# A nanobody against a Flavobacterium RelE/ParE toxin

The target is a RelE/ParE family toxin of a type II toxin-antitoxin system from Flavobacterium, or possibly one domain of it: MVKEVVWSEIAELQIKLISELYELQSSKLKAKNLIKEIVTSSMVLKKFPELGTKQEVYPARNYYYRYILTGHYKLIYFISNQSIVIATVFDTRQNPEKLNIFLNENF

The starting binder is a nanobody of 117 residues: DVQLVESGGGVVQPGGSLRLSCVASGYSIRYYVMGWYRQAPGKEREKVAHILPSGTAGYADSAKGRFTISRDESKNTVYLQMNSLRPEDTAAYYCRAIDVLRYTEYWGQGTLVTVSS

Predicted structure:
């Protein structure tokens, strides 16, 4: 069975902003390749939704989050009845507590 | 460092309209999710609306159909058009800016809206 991968509004915005930042700092080609790598890495979850590592979230959560890594980015997701939802794209070069706060505040 | 200044609050009768403005300085709103929140006396602060840089907007159930959030990047300003106001809309209204890449947020000082006959 294959579930659809769905990107949250925030995750879609994050990808667009990451692409814009890379385009300004490097090149359109490098930005395009980065986004392709992020999106392509998520496609494996269609067949193997439980492949990602469990993402610990304290103190309360409504979902069991998992992640996969692509370069410096965690693709944080959860599995629902009909889809795999990419909740946020987190740059691991920043304080990981920011991710915990984000996941507790929304969802 | 982003600074947010709200304006446009006031006293209005039920059924009336107000337009709130939030002017940002220090950084372009193009990089933020902008939002309006409100806090009535004795209640927790709640989301009213948000708007993404793309222009995609989302609303709390209490605001749908009556309120419209919009943004103008050239003026670095976010608006909340409030129509069909009710006494339960009485609150301090706050502008919020969220940097979704750095997971940081900024708040304005608030502007008071009073809906009474």
């Amino acid at each position: 069975m294959v579930k659809e991968v769905v990107w949250s509004e925030i995750a879609e915005l994050q990808i667009k902003l990451i692409s814009e930042l890379y385009e300004l700092q490097s090149s359109k080609l490098k930005a395009k390749n980065l986004i392709k790598e992020i999106v392509t890495s998520s496609m494996v979850l269609k067949k193997f939704p439980e492949l990602g590592t469990k993402q610990e979230v304290y103190p309360a959560r409504n979902y069991y989050y998992r992640y996969i890594l692509t370069g410096h980015y965690k693709l944080i997701y959860f599995i629902s009845n009909q889809s795999i939802v990419i909740a946020t794209v987190f740059d691991t070069r920043q304080n990981p507590e920011k991710l915990n706060i984000f996941l507790n505040e929304n969802f | 460092d982003v600074q947010l200044v709200e304006s446009g609050g006031g006293v209005v009768q039920p059924g009336g309209s107000l337009r709130l403005s939030c002017v940002a300085s220090g950084y372009s709103i193009r990089y933020y999710v902008m939002g309006w929140y409100r806090q009535a006396p004795g209640k927790e602060r709640e989301k009213v609306a948000h708007i993404l840089p793309s222009g995609t907007a989302g609303y709390a159930d209490s605001a749908k159909g009556r309120f419209t959030i919009s943004r103008d990047e050239s003026k670095n300003t976010v608006y909340l058009q409030m129509n069909s106001l009710r006494p339960e809309d009485t609150a301090a209204y706050y502008c919020r800016a969220i940097d979704v890449l750095r997971y940081t947020e900024y708040w304005g000082q608030g502007t008071l809206v009073t809906v009474s006959s």

The site on the target includes a helical stretch from Glu9 to Glu20, a strand from Thr88 to Phe90, loop residue Gln94, helical Lys98 and Phe102, and the tail from Glu105 to Phe107. Numbering runs sequentially along each chain and follows no antibody scheme. All structures and outcomes here come from computer predictions, and none has been confirmed by experiment.

Each trial modifies the running best and is compared with it. At first this is the starting design, which the prediction cannot place reliably on the target.

## The binder's CDR3 and CDR2 loops

Trial 1. What happens with lysine in place of Tyr103, in the binder's CDR3?

Result: The variant ranks worse and is dropped. A flexible, positively charged chain replaces an aromatic ring, but neither version has a dependable pose, so no contact can be blamed.

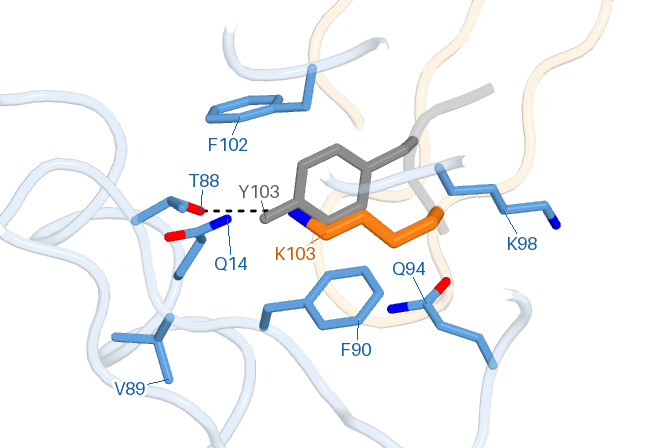
Lysine in place of binder Tyr103 near target Gln14, Phe90, Lys98 and Phe102, with the old side chain in gray, the new one in orange and target residues in blue. Throughout, dashed lines are the polar contacts of just the one model drawn; a bond that most other predictions lack is treated as absent in the text.

Trial 2. How does arginine in place of the binder's Tyr103 fare?

Result: It underperforms in silico. Arginine spreads its positive charge over a flat group with several hydrogen-bond donors, yet the binder's placement remains uncertain and tyrosine stays.

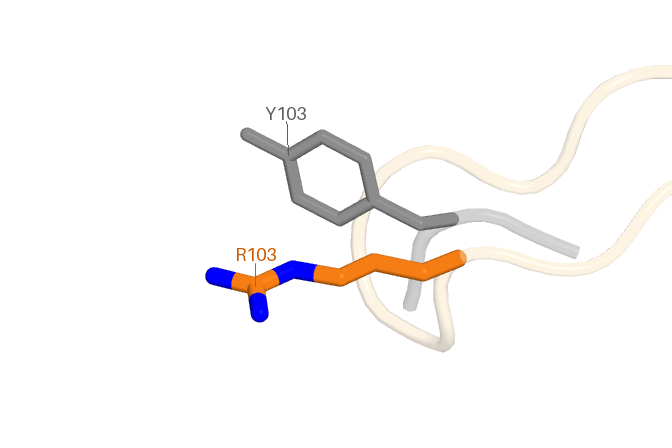
Arginine in place of binder Tyr103, with the old binder laid onto the new pose and no target residue close enough to draw.

Trial 3. What is the effect of aspartate in place of the binder's Tyr103?

Result: The substitution is predicted to be damaging and is discarded. Charges of both signs have now ranked below tyrosine. This may mean that the position suits an uncharged side chain, though there is still no trustworthy pose to check.

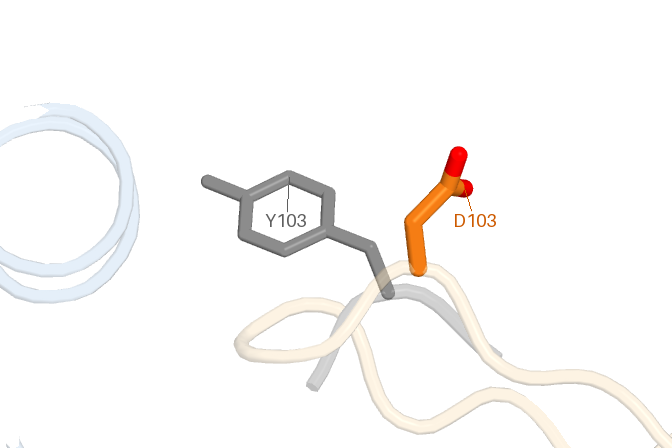
Aspartate in place of binder Tyr103, with the old binder laid onto the new pose and no target residue within drawing range.

Trial 4. What follows from glycine in place of Pro53 in the binder's CDR2, together with isoleucine in place of Leu101 and valine in place of Tyr103 in CDR3?

Result: The combination ranks worse and is not kept. Glycine frees a backbone that proline restrains, while isoleucine and valine branch close to the main chain. With three changes and no reliable pose, the cause cannot be located.

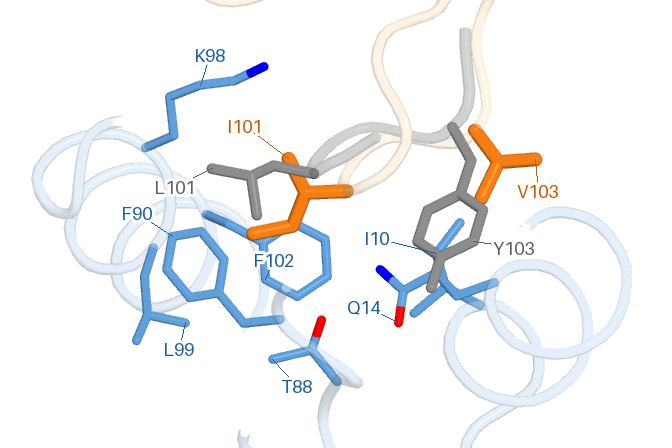
Valine in place of binder Tyr103 and isoleucine in place of Leu101 near target Gln14, Phe90, Lys98 and Phe102, with the old binder laid onto the new pose.

Trial 5. What does tyrosine in place of Leu101 do in the binder's CDR3?

Result: The modelled interaction gets weaker, so leucine remains. Tyrosine is bulkier and carries a polar tip, but the pose is too uncertain to show whether either feature matters.

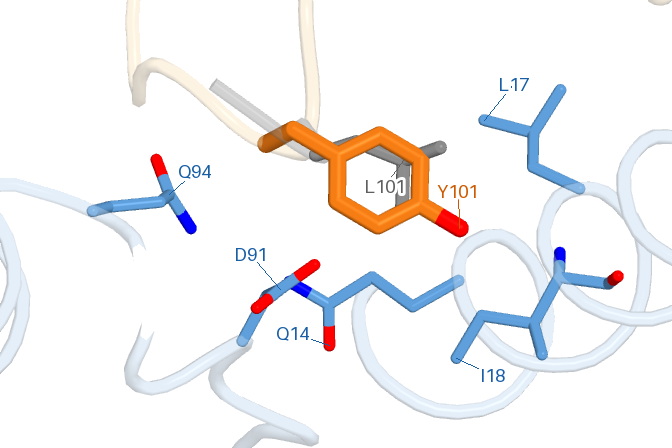
Tyrosine in place of binder Leu101 near target Gln14, Leu17, Ile18 and Gln94.

Trial 6. How does the binder respond to aspartate in place of Pro53, isoleucine in place of Leu101 and lysine in place of Tyr103?

Result: This variant underperforms in silico and is set aside. Lysine at 103 ranked worse alone and may contribute here, but the binder again lacks a settled position from which to read contacts.

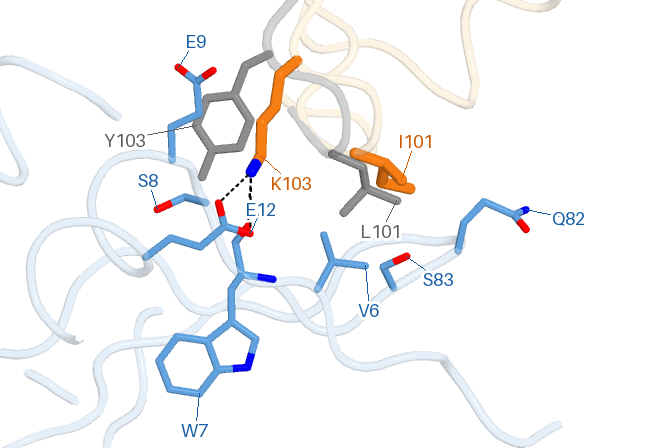
Lysine in place of binder Tyr103 and isoleucine in place of Leu101 near target Trp7, Glu9 and Glu12, with the old binder laid onto the new pose.

Trial 7. What happens with aspartate in place of Thr104, in the binder's CDR3?

Result: The design ranks far better and becomes the running best. The binder now has a credible pose, in which Asp104 forms a salt bridge with the target's Lys98. Neutral threonine cannot make such a pair, and the new attraction plausibly fixes CDR3 against the site. Aspartate was unfavorable one position earlier, so the location of the charge seems to matter.

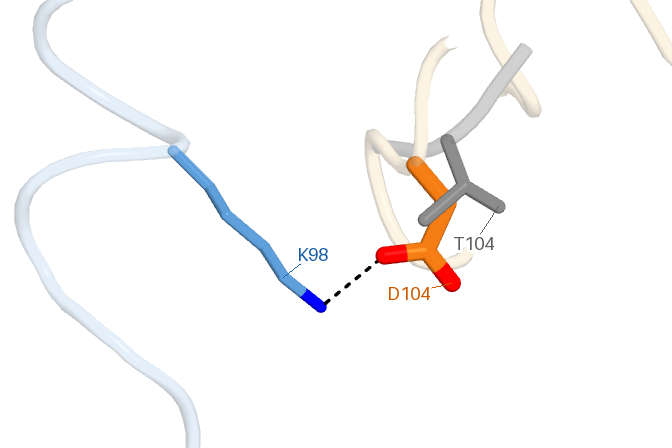
Aspartate in place of binder Thr104, shown with target Lys98.

## CDR2 and CDR1 along the target's helix

Trial 8. What is the effect of valine in place of Leu52, in the binder's CDR2?

Result: The substitution is predicted to be tolerated, with about the same rank, and is not adopted. Leucine rests against the target's Ile10 and Phe107, while the shorter valine reaches only Ile10. The contact with Phe107 from this position appears dispensable.

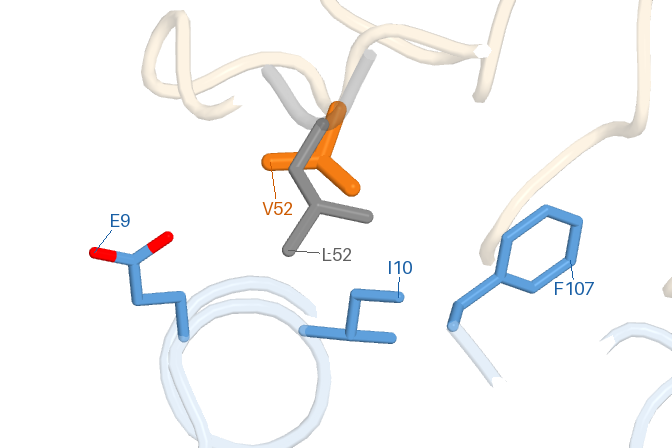
Valine in place of binder Leu52 near target Glu9, Ile10 and Phe107.

Trial 9. How does leucine in place of Tyr31 fare in the binder's CDR1?

Result: The modelled interaction gets much weaker, and tyrosine stays. Tyr31 lies against the target's Leu17, whereas the leucine variant can no longer be placed reliably at all. Hydrophobic character alone is evidently not enough. The broad ring may be needed to cover the helix or to support the shape of CDR1.

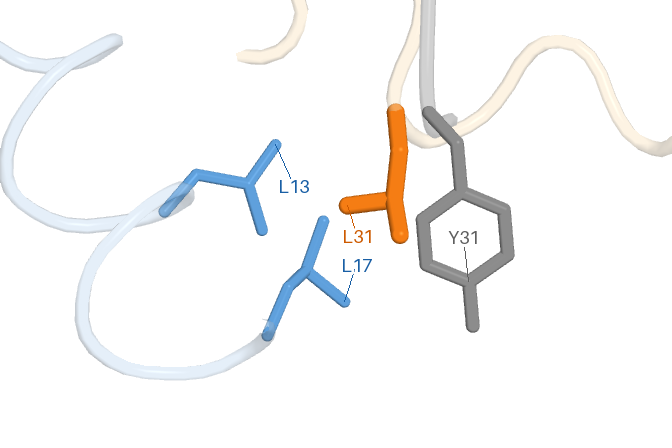
Leucine in place of binder Tyr31 near target Leu13 and Leu17, with the variant laid onto the earlier design's pose.

## CDR3 and the loops beside it

Trial 10. With Asp104 present, what does leucine in place of the binder's Tyr103 do?

Result: It outperforms the running best in silico and is carried forward. Tyrosine hydrogen-bonds to the target's Gln14, Thr88 and the backbone of Val89, and presses against Thr88, Phe90, Lys98, Leu99 and Phe102. Leucine keeps only the packing with Phe90 and Phe102.

Fewer contacts thus give a higher rank. One reading is that this largely hydrophobic pocket prefers a nonpolar occupant, because a buried hydroxyl gives up bonds to water and gains little in return.

Shifts elsewhere may also count. The binder's Tyr37 meets target Glu105, and binder Ser54 gains a backbone hydrogen bond to target Glu9 as Thr56 loses its own bond there. The binder's Arg102 also comes close to the like-charged target Lys98.

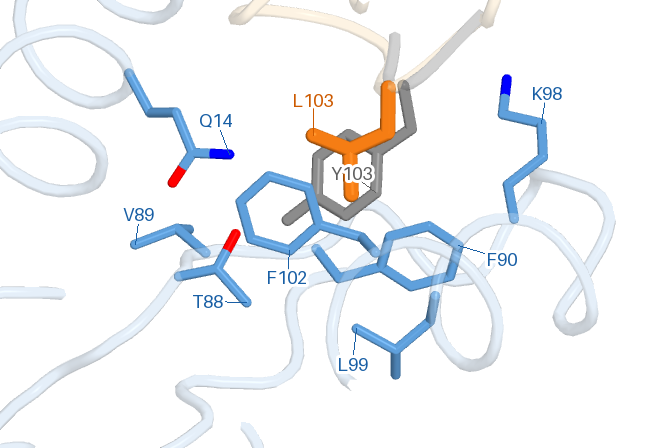
Leucine in place of binder Tyr103 among target Gln14, Thr88, Phe90, Lys98 and Phe102.

Trial 11. What happens with threonine in place of Arg102, in the binder's CDR3?

Result: The variant ranks worse, so arginine is retained. Both residues make a backbone hydrogen bond to the target's Lys98, and threonine removes the close approach of two positive charges, which might have been expected to help. At target Glu9, the binder's Thr56 regains its hydrogen bond while Ser54 loses its backbone one. These contacts do not explain the drop.

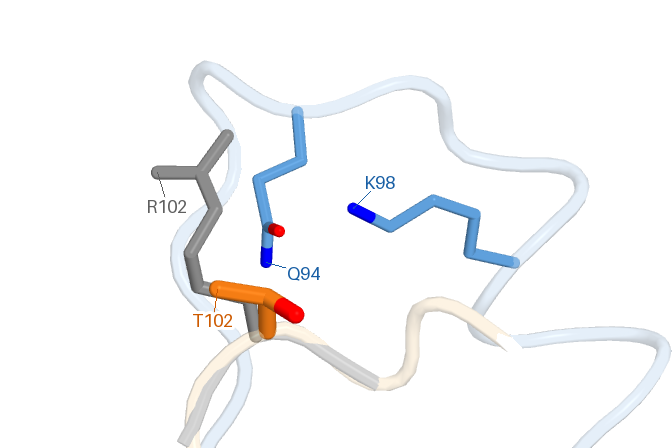
Threonine in place of binder Arg102 near target Gln94 and Lys98.

Trial 12. What comes of valine in place of Ile98, threonine in place of Arg102 and serine in place of Glu105, all in the binder's CDR3?

Result: The rank is essentially unchanged, and the running best stands. Valine preserves isoleucine's packing against target Phe107, and threonine keeps the backbone bond to target Lys98. The binder's Glu105 only grazes target Ile101, and serine makes no lasting contact.

The bonds to target Glu9 shift as in the previous trial, and binder Leu103 now touches target Lys98. The other substitutions may offset the cost of threonine, but their shares cannot be separated.

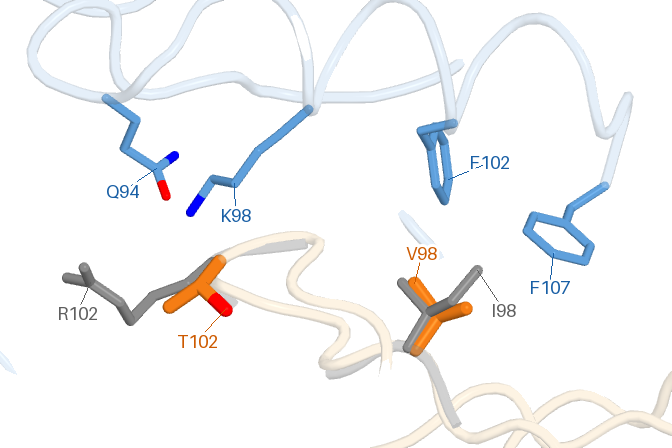
Threonine in place of binder Arg102 and valine in place of Ile98 near target Gln94, Lys98, Phe102 and Phe107.

Trial 13. How does the binder fare with proline in place of Tyr31 in CDR1, asparagine in place of Ser54 in CDR2 and threonine in place of Arg102 in CDR3?

Result: The set is predicted to be severely damaging and is rejected. Proline touches the target's Leu13 instead of Leu17. Asparagine keeps a hydrogen bond to target Glu9 but lacks serine's backbone bond, while threonine preserves the backbone link to target Lys98. The binder's Leu103 gains contact with that lysine, and its framework Lys47 loses a salt bridge to target Glu105.

Losing Tyr31 is a likely contributor, given trial 9. However, threonine at 102 was also unfavorable alone, and asparagine is never tested separately.

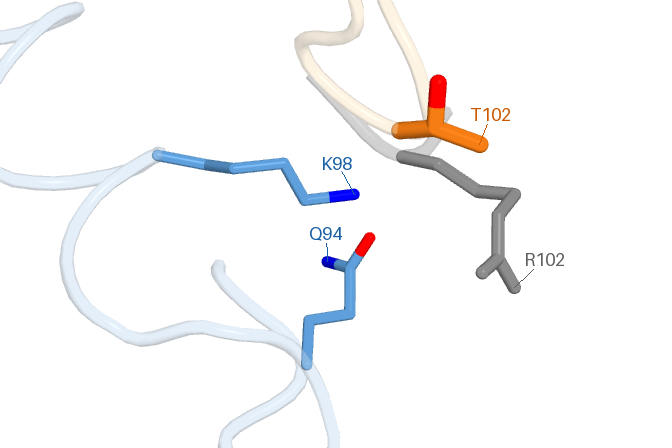
Threonine in place of binder Arg102, one of this trial's substitutions, beside target Gln94 and Lys98.

## CDR3 and CDR1 across the target's two helices

Trial 14. What does leucine in place of Val100 do in the binder's CDR3?

Result: The modelled interaction holds about level, and the substitution is not taken up. Valine packs against the target's Leu13, Gln14 and Leu17, and leucine against Leu13 and Phe102. Both keep a backbone hydrogen bond to target Gln14.

Nearby, binder Ile98 gains contact with target Phe102, and binder Leu103 with target Lys98. The binder's Val33 and Tyr37 lose touch with target Ile10 and Glu105 respectively, and its Arg102 is no longer close to target Lys98. The extra bulk seems to redistribute packing without a net gain.

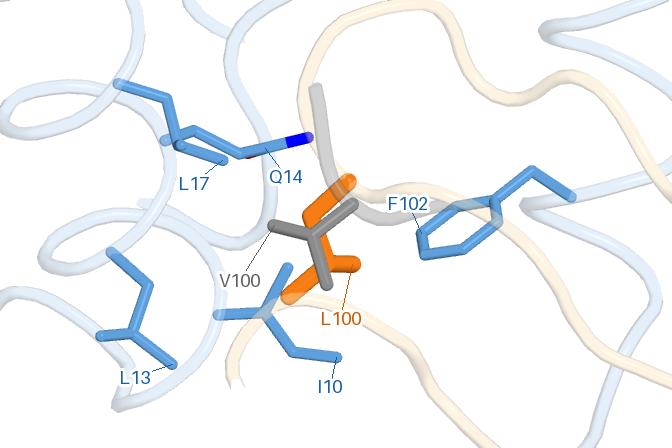
Leucine in place of binder Val100 among target Leu13, Gln14, Leu17 and Phe102.

Trial 15. What follows from isoleucine in place of Val33 in the binder's CDR1, with leucine in place of Val100 and phenylalanine in place of Leu103 in CDR3?

Result: The combination is predicted to be advantageous and becomes the running best. Ile33 adds the target's Phe102 to valine's contacts with Ile10 and Phe107. Leu100 stays against target Gln14 and Leu17 and keeps the backbone bond, but leaves Leu13. Phe103 packs against target Lys98 as well as Phe90 and Phe102, restoring a ring without tyrosine's hydroxyl.

Elsewhere, binder Arg30 forms a salt bridge with target Glu20, and binder Thr56 packs against and hydrogen-bonds to target Glu9. The binder's Tyr37 and Lys47 lose their contacts with target Glu105.

Three slightly larger nonpolar side chains plausibly fill the interface more completely. Leucine at 100 was neutral alone and the other two are never isolated, so the credit belongs to the set.

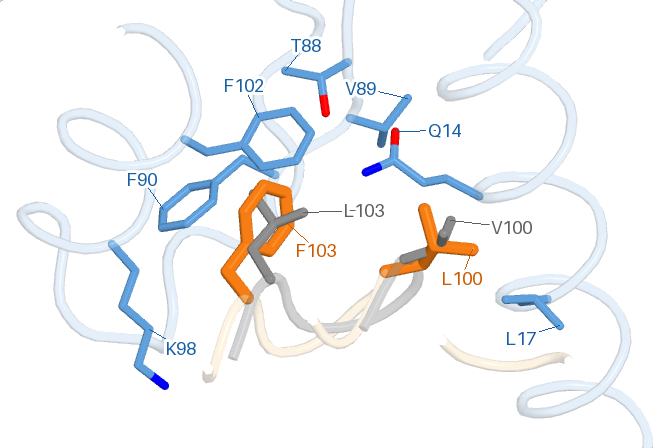
Phenylalanine in place of binder Leu103 and leucine in place of Val100 near target Gln14, Leu17, Phe90, Lys98 and Phe102.

Trial 16. In this setting, what is the effect of threonine in place of the binder's Arg102?

Result: It is predicted to be tolerated, with no clear change in rank, and arginine stays. The backbone hydrogen bond to target Lys98 persists, while binder Leu101 and Phe103 gain contact with target Leu21 and Leu99 respectively. The same substitution ranked worse in trial 11, so its effect appears to depend on the surrounding residues.

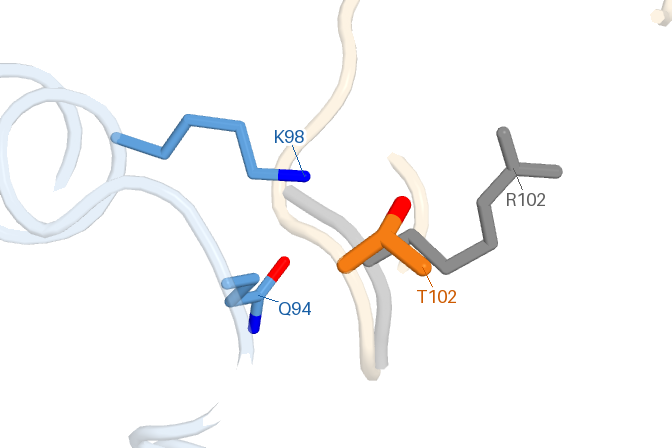
Threonine in place of binder Arg102 in the Phe103 design, near target Gln94 and Lys98.

## The whole interface

The overall best is the design from trial 15: DVQLVESGGGVVQPGGSLRLSCVASGYSIRYYIMGWYRQAPGKEREKVAHILPSGTAGYADSAKGRFTISRDESKNTVYLQMNSLRPEDTAAYYCRAIDLLRFDEYWGQGTLVTVSS

It carries isoleucine in place of Val33, leucine in place of Val100, phenylalanine in place of Tyr103 and aspartate in place of Thr104. It ranks far better than the start, and its interface is predicted with confidence.

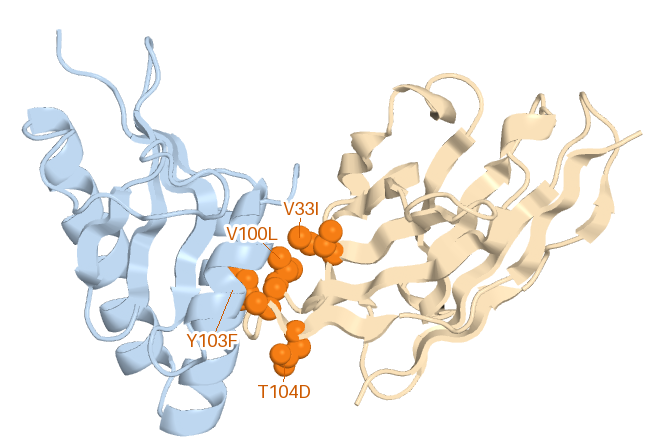
The whole final complex, with the target in pale blue, the binder in pale orange and the side chains that differ from the start as orange spheres.

## What this target wants from a binder

The predictions favor an acidic side chain at binder position 104, paired with the target's Lys98. Beside it, they favor a sizeable nonpolar residue at 103, leucine or phenylalanine, against target Phe90 and Phe102. They also favor keeping the binder's Tyr31 over target Leu17.

Nonpolar packing fills in the rest of the modelled core. The binder's Ile33 and Ile98 cover target Phe102 and Phe107, while its Leu52, Pro53, Leu100 and Leu101 line the target helix from Ile10 to Ile18. Valine serves about as well as leucine at 52 and 100 when each is changed alone.

Polar links surround this core, mostly untested individually. Binder Arg30 pairs with target Glu20, binder Arg96 with target Glu105, and binder Thr56 with target Glu9. The binder's Arg102 holds target Lys98 through its backbone, although swapping its side chain for threonine can carry a cost.

The predictions argue most clearly against giving up Tyr31. Charge at 103 and tyrosine at 101 also rank worse, though only in designs without a reliable pose. Position 103 further suggests that extra hydrogen bonds in a hydrophobic pocket need not make a design better.